A nanobody against phosphonoacetate hydrolase, change by change

A tyrosine in a loop between two helices was the landmark of this site on bacterial phosphonoacetate hydrolase. Around it lay leucines, alanines and several glutamates, making a partly greasy, partly acidic surface for a nanobody to cover. Every structure here was modeled, and every binding outcome was predicted from those models rather than measured.

The target sequence: MSKGRDKHQERHHNLTMFGKDLVRRCGAHCELCDASGESLSIYEVPPVANDPSYEHCLMVCETCKEQVERPKRIDPNHWRCLGTTMWSEVAAAKVSAIVILNHLAIKEPWAQELLEQAYLEPEEAEWVEQWTLGVK

The starting nanobody, and first incumbent: EVQLVESGGGLVQPGGSLRLSCAASGFTLRVYLMSWVRQAPGKGLEWIGRILFGGITFYNPSLQSLVTISRDNSKNTLYLQMNSLRAEDTATYYCARIQRSPGGLSDYWGQGTTVTVSS

The predicted pose of the binder on its target:
Amino acid sequence: MSKGRDKHQERHHNLTMFGKDLVRRCGAHCELCDASGESLSIYEVPPVANDPSYEHCLMVCETCKEQVERPKRIDPNHWRCLGTTMWSEVAAAKVSAIVILNHLAIKEPWAQELLEQAYLEPEEAEWVEQWTLGVK
Amino acid sequence: EVQLVESGGGLVQPGGSLRLSCAASGFTLRVYLMSWVRQAPGKGLEWIGRILFGGITFYNPSLQSLVTISRDNSKNTLYLQMNSLRAEDTATYYCARIQRSPGGLSDYWGQGTTVTVSS
């Protein structure tokens, strides 16, 4: 047993410290699908660093979290909302929307059409290149 | 001083294959949408395909089985692989950078590389 327990507790504490700002930012809505009235939890948009960062965190509902973490069970109709989310002022949400749309565009023409309209700042475009759905 | 330089054109026999290159300078290729377009002599522009954010490619349906777009980020270079070439594929081939704006138009073009497919 290493001293890894203290580092895990510190990491969790840092994520909890982001929580107040994240709750204010999300306004009690899922930052991926805009659902209200559901329990939200922190999702760290990949790549996940050893030290968590606020800029990589989203408040998401369980449905969105399960689908982005297990994309083989993805429901394309759930993600029609990405036509709005791809324009989010929250960079992590915009980046996630593009990565999810990239996954969906293999079989869904509507996702391909949305990607053709996409606009990303240079930093966001770099971020999209750093991960694919289902990879941490 | 954005520049796009196409190369790899030339004379090819029907049924042959050819890979075109588009070397980009003055910007990072992977942070833009990029496109390949061609123009046959005396004809208008024909869109071939586009590479999207994250490297996903999307093609003109009439050309989809004949072409493949790829990218080498370490060389800042875009490629167009063409197979089973026919006389009607004789054209000047251009790569183009798409503006980072909603519904963006091509904002920079190369001078083109000419492919001639002789029967």

The first mutant put tyrosine in place of the binder's Gly54, in CDR2, whose backbone hydrogen-bonded to target Glu129. The model expected binding to fall sharply and found no reliable pose. A large ring may have been hard to fit so close to the target.

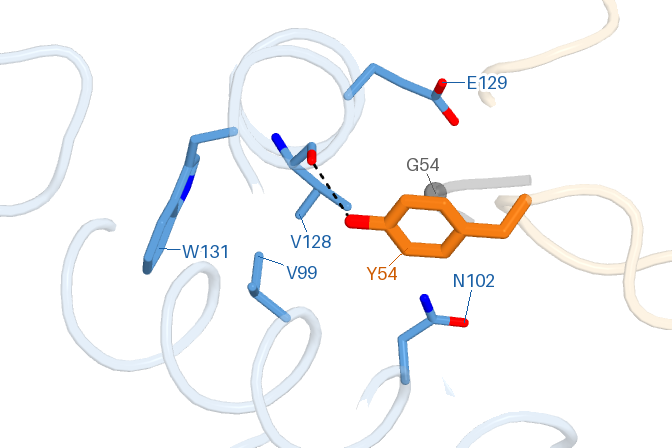
Tyrosine in place of Gly54 near target Asn102 and Glu129, with the old residue gray, the new orange and the target's blue. These views use one predicted model apiece and draw its polar contacts as dashes; the text goes by what most predictions agree on, which may be fewer bonds.

Next came serine in place of Val31 in CDR1, with glycine for Leu105 and tyrosine for Asp107 in CDR3. Only the valine had steady contacts, with target Ala125 and Glu126. Predicted affinity roughly matched that of the incumbent, which stayed. In a shifted pose, Ser31 lay against target Tyr119 and hydrogen-bonded to the backbone of Leu120, but contacts lost elsewhere may have offset this.

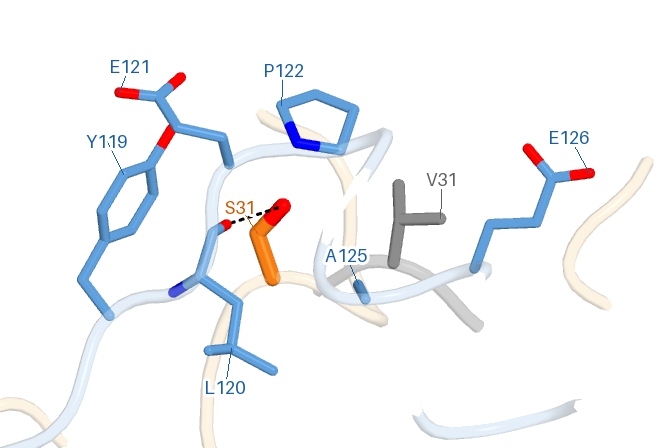
Serine in place of Val31, beside target Tyr119 and Leu120.

Arginine went in place of Pro102, a CDR3 residue resting on target Trp87 and Tyr119. The computed hold loosened, and the pose became uncertain. A compact ring probably suited those aromatics better than a long, charged chain.

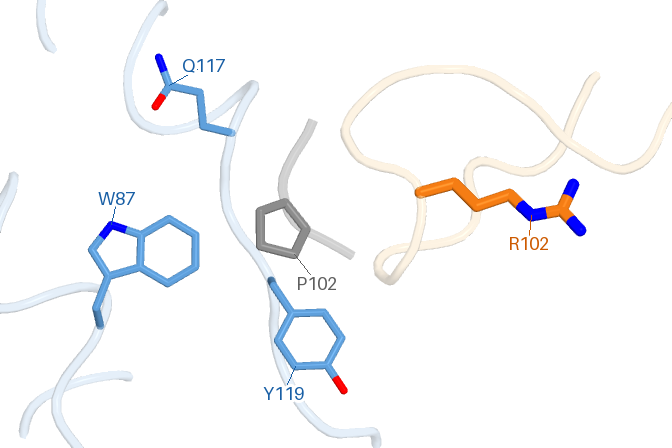
Arginine in place of Pro102, overlaid on the earlier pose near target Trp87 and Tyr119.

Tyrosine in place of Asp107, which had no steady target contact, was then tried alone. It greatly weakened predicted affinity and left no dependable pose. The contacts did not explain why.

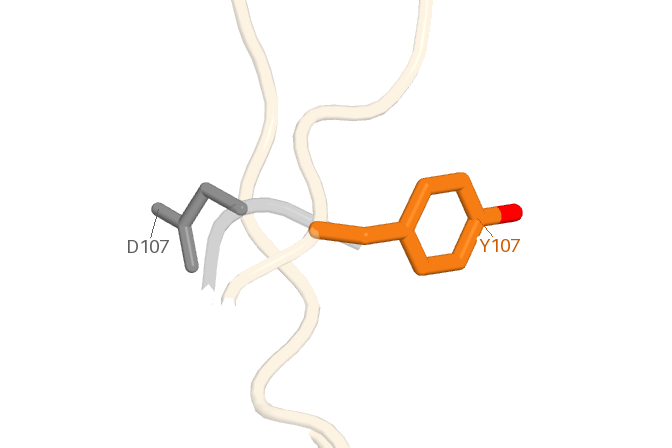
Tyrosine in place of Asp107, overlaid on the earlier pose, with no target residue near enough to draw.

Another mutant had arginine in place of Phe53, in CDR2, which touched target Ala118, Leu120 and Ala125 and made a backbone hydrogen bond to Asn102. It was predicted to bind far less tightly and could not be placed with confidence. Burying a charge in that nonpolar patch was the likely cost.

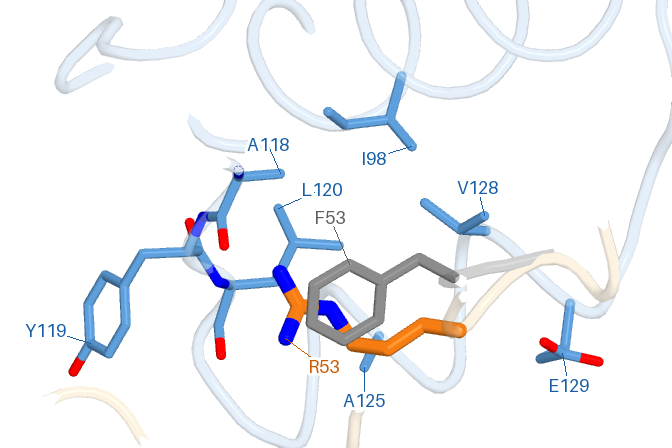
Arginine in place of Phe53, overlaid on the earlier pose near target Ala118, Leu120 and Ala125.

Serine in place of Val31 and tyrosine in place of Asp107 returned, now with proline for the binder's Ile98 in CDR3. Of the old residues, only the valine steadily touched the target, at Ala125 and Glu126. The model rated this a far better binder, and it became the incumbent.

The pose shifted, and Ser31 again met target Tyr119 and bonded to the Leu120 backbone through both its own backbone and its hydroxyl. Pro98 rested on target Glu116, to which Tyr107 donated a hydrogen bond. Proline may have shaped CDR3 so that the tyrosine could reach. However, this mutant also kept Leu105, unlike the earlier triple, so no single change could take the credit.

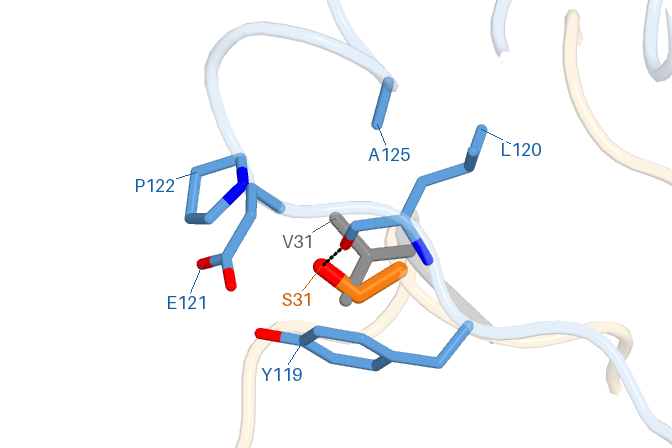
Serine in place of Val31 near target Tyr119 and Leu120, with the old binder overlaid on the new pose.

With those three changes carried forward, aspartate went in place of Ser31, the partner of target Tyr119 and Leu120. Binding was expected to drop steeply, and no trustworthy pose emerged. A carboxylate cannot donate a hydrogen bond as a hydroxyl can, and nearby target Glu121 may have repelled it.

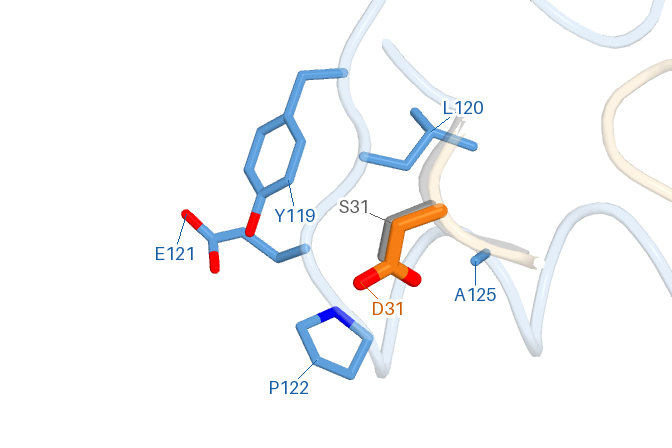
Aspartate in place of Ser31, near target Tyr119, Leu120 and Glu121.

Leucine was tried in place of Phe58, a CDR2 residue lying against target Ile106 and Gln112. Predicted affinity increased, and this mutant took over as incumbent. Leu58 touched target Ala105 and Gln112, while binder Leu52 gained contacts with target Asn102 and Leu115. The smaller side chain perhaps let CDR2 settle closer.

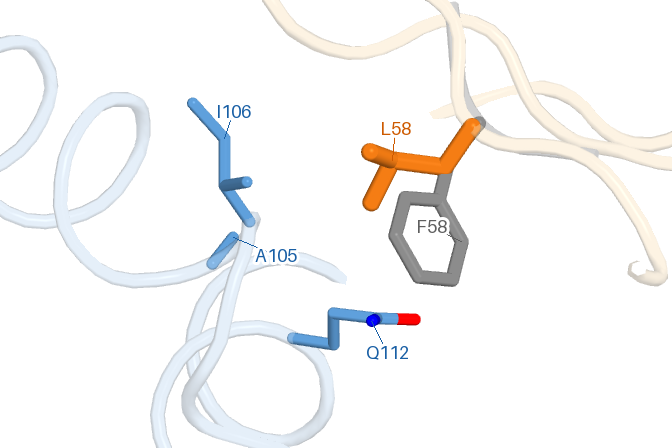
Leucine in place of Phe58, beside target Ala105, Ile106 and Gln112.

The next mutant combined tyrosine in place of Arg30, histidine for Leu33 and tyrosine for Gly54. In CDR1, Arg30 formed a salt bridge with target Glu129, and Leu33 covered target Leu115 and Glu116. Gly54 now only grazed the surface. The modeled hold was much looser, with no settled pose. Lost charge pairing, lost nonpolar packing and added bulk could each have contributed.

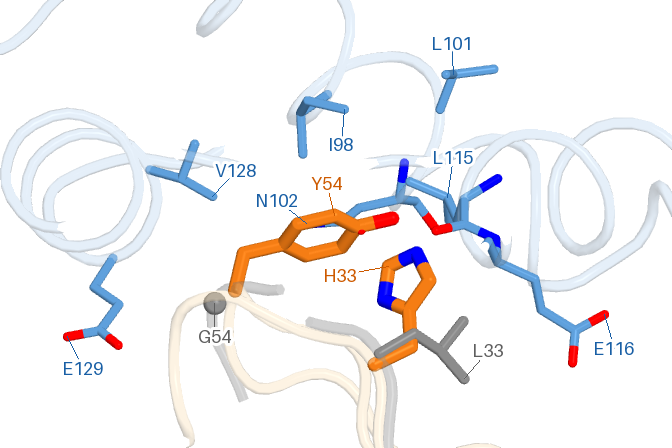
Histidine in place of Leu33 and tyrosine in place of Gly54, overlaid on the earlier pose near target Leu115 and Glu129.

Methionine then went in place of Gly54, which brushed target Asn102, Val128 and Glu129. The change weakened predicted affinity. Met54 reached target Val99, Asn102, Val128 and Thr132, but binder Leu52 and Leu58 lost some packing, and framework Asn73 lost its hydrogen bond to target Glu129. Making room for methionine apparently disturbed the surrounding fit.

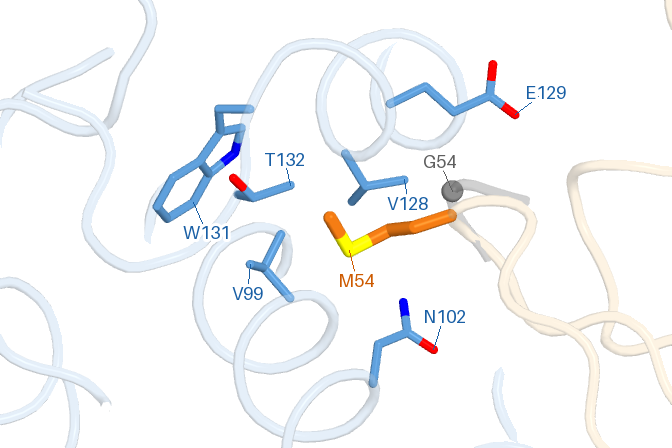
Methionine in place of Gly54, among target Val99, Asn102, Val128 and Thr132.

Glutamine in place of Leu52 came with leucine for Phe53 and tyrosine for Leu58. The old trio covered the target from Ile98 and Ala105 across to Leu115 and Leu120. This mutant was predicted to bind less tightly than the incumbent. Gln52 hydrogen-bonded to target Gln112, but neither it nor Leu53 reached Leu115. Tyr58 made little contact, and binder Arg50 lost its salt bridge to target Glu116. The new bond probably could not repay those losses.

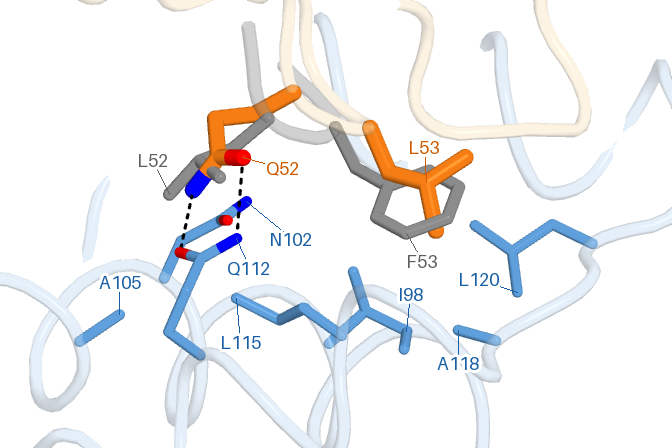
Leucine in place of Phe53 and glutamine in place of Leu52, near target Gln112 and Leu115.

Phenylalanine in place of Leu52 was joined by arginine for Pro98 and proline for Arg100. On the target, the leucine had touched Asn102 and Leu115, the proline Glu116, and the arginine Trp87 and Gln117. The model judged this a much worse binder and gave no clear pose. Crowding in CDR2 or a reshaped CDR3 was a possible cause.

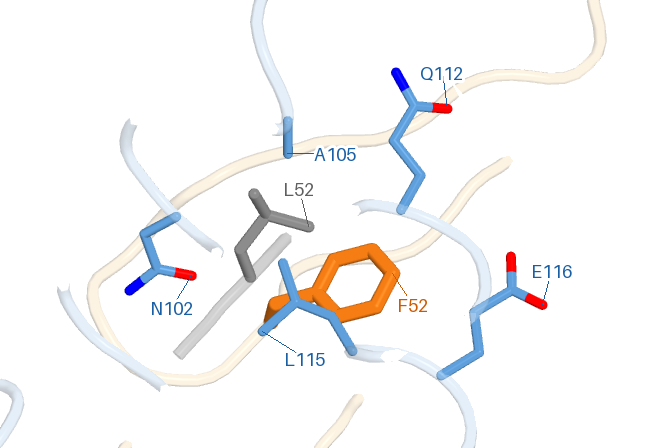
Phenylalanine in place of Leu52, near target Asn102 and Leu115.

Valine went in place of Leu33, asparagine in place of Gly54 and leucine in place of Ile56. Leu33 had rested on target Leu115 and Glu116, and the other two lay by target Asn102. Binding was expected to hold about level, so the incumbent stayed. Val33 kept the same partners, Asn54 met target Asn102 and Leu56 moved to target Ile106, while Phe53 lost its backbone hydrogen bond. Gains and losses seemed to cancel.

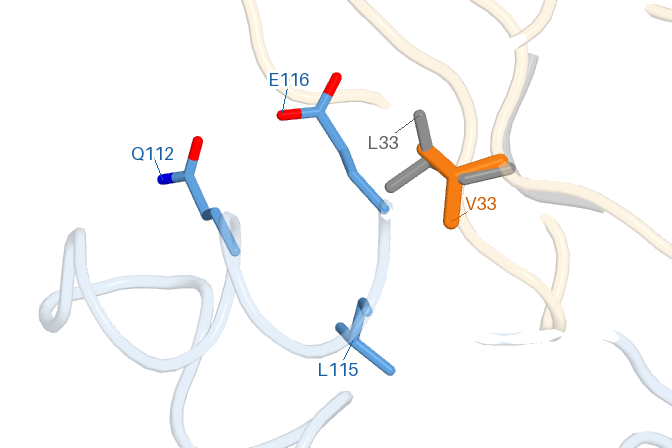
Valine in place of Leu33, beside target Leu115 and Glu116.

Histidine in place of Leu33 was then combined with serine for Leu52 and arginine for Gly54. Both leucines had pressed on target Leu115, while the glycine skimmed the surface. Computed affinity fell far below the incumbent's, and the pose was unresolved. Polar replacements may have uncovered that greasy spot, though the arginine's bulk was also suspect.

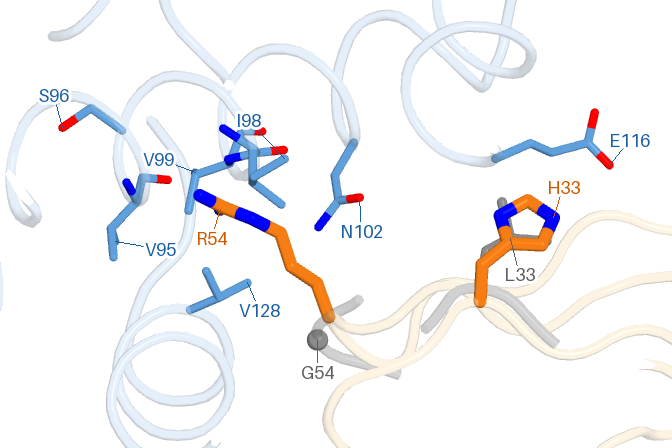
Histidine in place of Leu33 and arginine in place of Gly54, overlaid on the earlier pose near target Asn102, Glu116 and Val128.

Another mutant had glycine in place of Arg30, threonine for Arg50 and phenylalanine for Leu105. The arginines had paired with target Glu129 and Glu116 respectively, and the leucine touched target Glu116 and Gln117. The predicted grip was looser. Gly30 and Thr50 scarcely reached the target, and Phe105 kept only Glu116. Losing salt bridges on an acidic surface was a plausible reason.

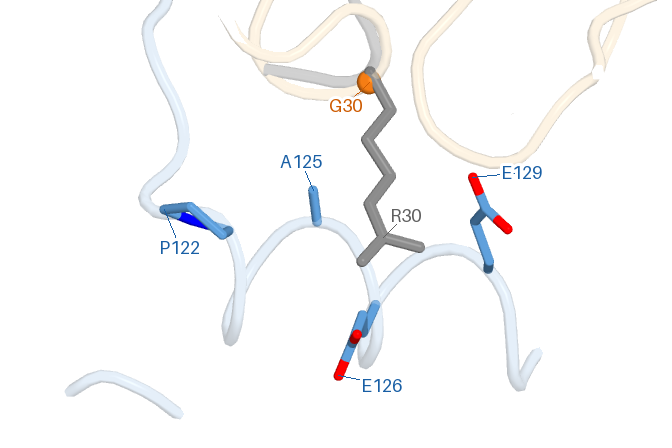
Glycine in place of Arg30, near target Ala125, Glu126 and Glu129.

Phenylalanine in place of Tyr32, which leaned on target Tyr119, came with alanine for the lightly touching Gly54 and lysine for Pro98, the neighbor of target Glu116. Together they greatly weakened predicted affinity. Phe32 kept its partner, Ala54 met target Val128 and Glu129, and Lys98 formed a salt bridge with Glu116. But binder Leu105 and Tyr107 both lost that glutamate, so the lysine may have displaced more useful contacts.

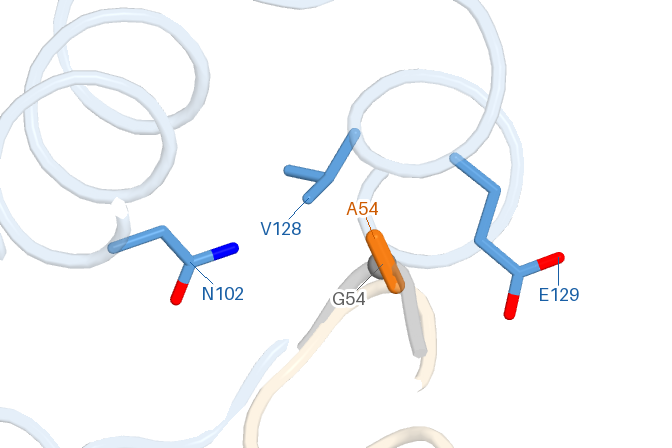
Alanine in place of Gly54, near target Asn102, Val128 and Glu129.

The best design overall carried serine in place of Val31, leucine in place of Phe58, proline in place of Ile98 and tyrosine in place of Asp107. It was predicted to bind far better than the start, with a confidently modeled interface.

Its sequence: EVQLVESGGGLVQPGGSLRLSCAASGFTLRSYLMSWVRQAPGKGLEWIGRILFGGITLYNPSLQSLVTISRDNSKNTLYLQMNSLRAEDTATYYCARPQRSPGGLSYYWGQGTTVTVSS

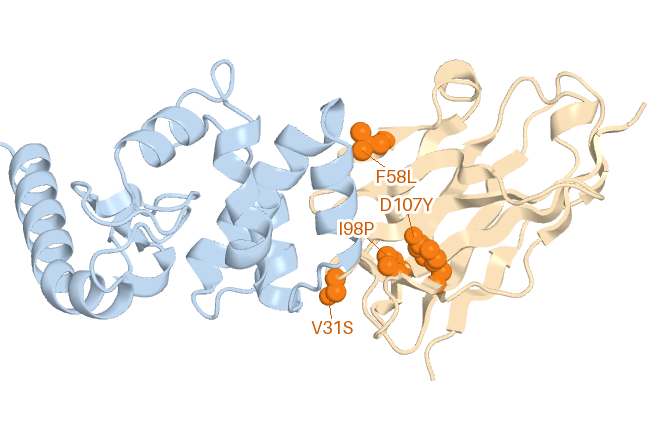
The final complex, with the target pale blue, the binder pale orange and the changed side chains as orange spheres.

The predictions favored a binder with a nonpolar center, where Leu33, Leu52 and Phe53 gathered around target Leu115, and with leucine at nearby position 58. At the target's Tyr119 and Leu120, they favored a small hydrogen-bond donor at binder position 31 beside an aromatic at 32. Target Glu116 was best served by Pro98, Leu105 and Tyr107 together with the charge of Arg50, and target Glu129 by Arg30 and framework Arg71 and Asn73.

They disfavored aspartate at binder position 31, arginine at 53 and large side chains at 54, although asparagine there was tolerated in one combination. Combinations that made the central leucines polar, removed the salt-bridging arginines or put a positive charge at 98 also fared poorly. In these models, a new contact was seldom worth disturbing the ones already in place.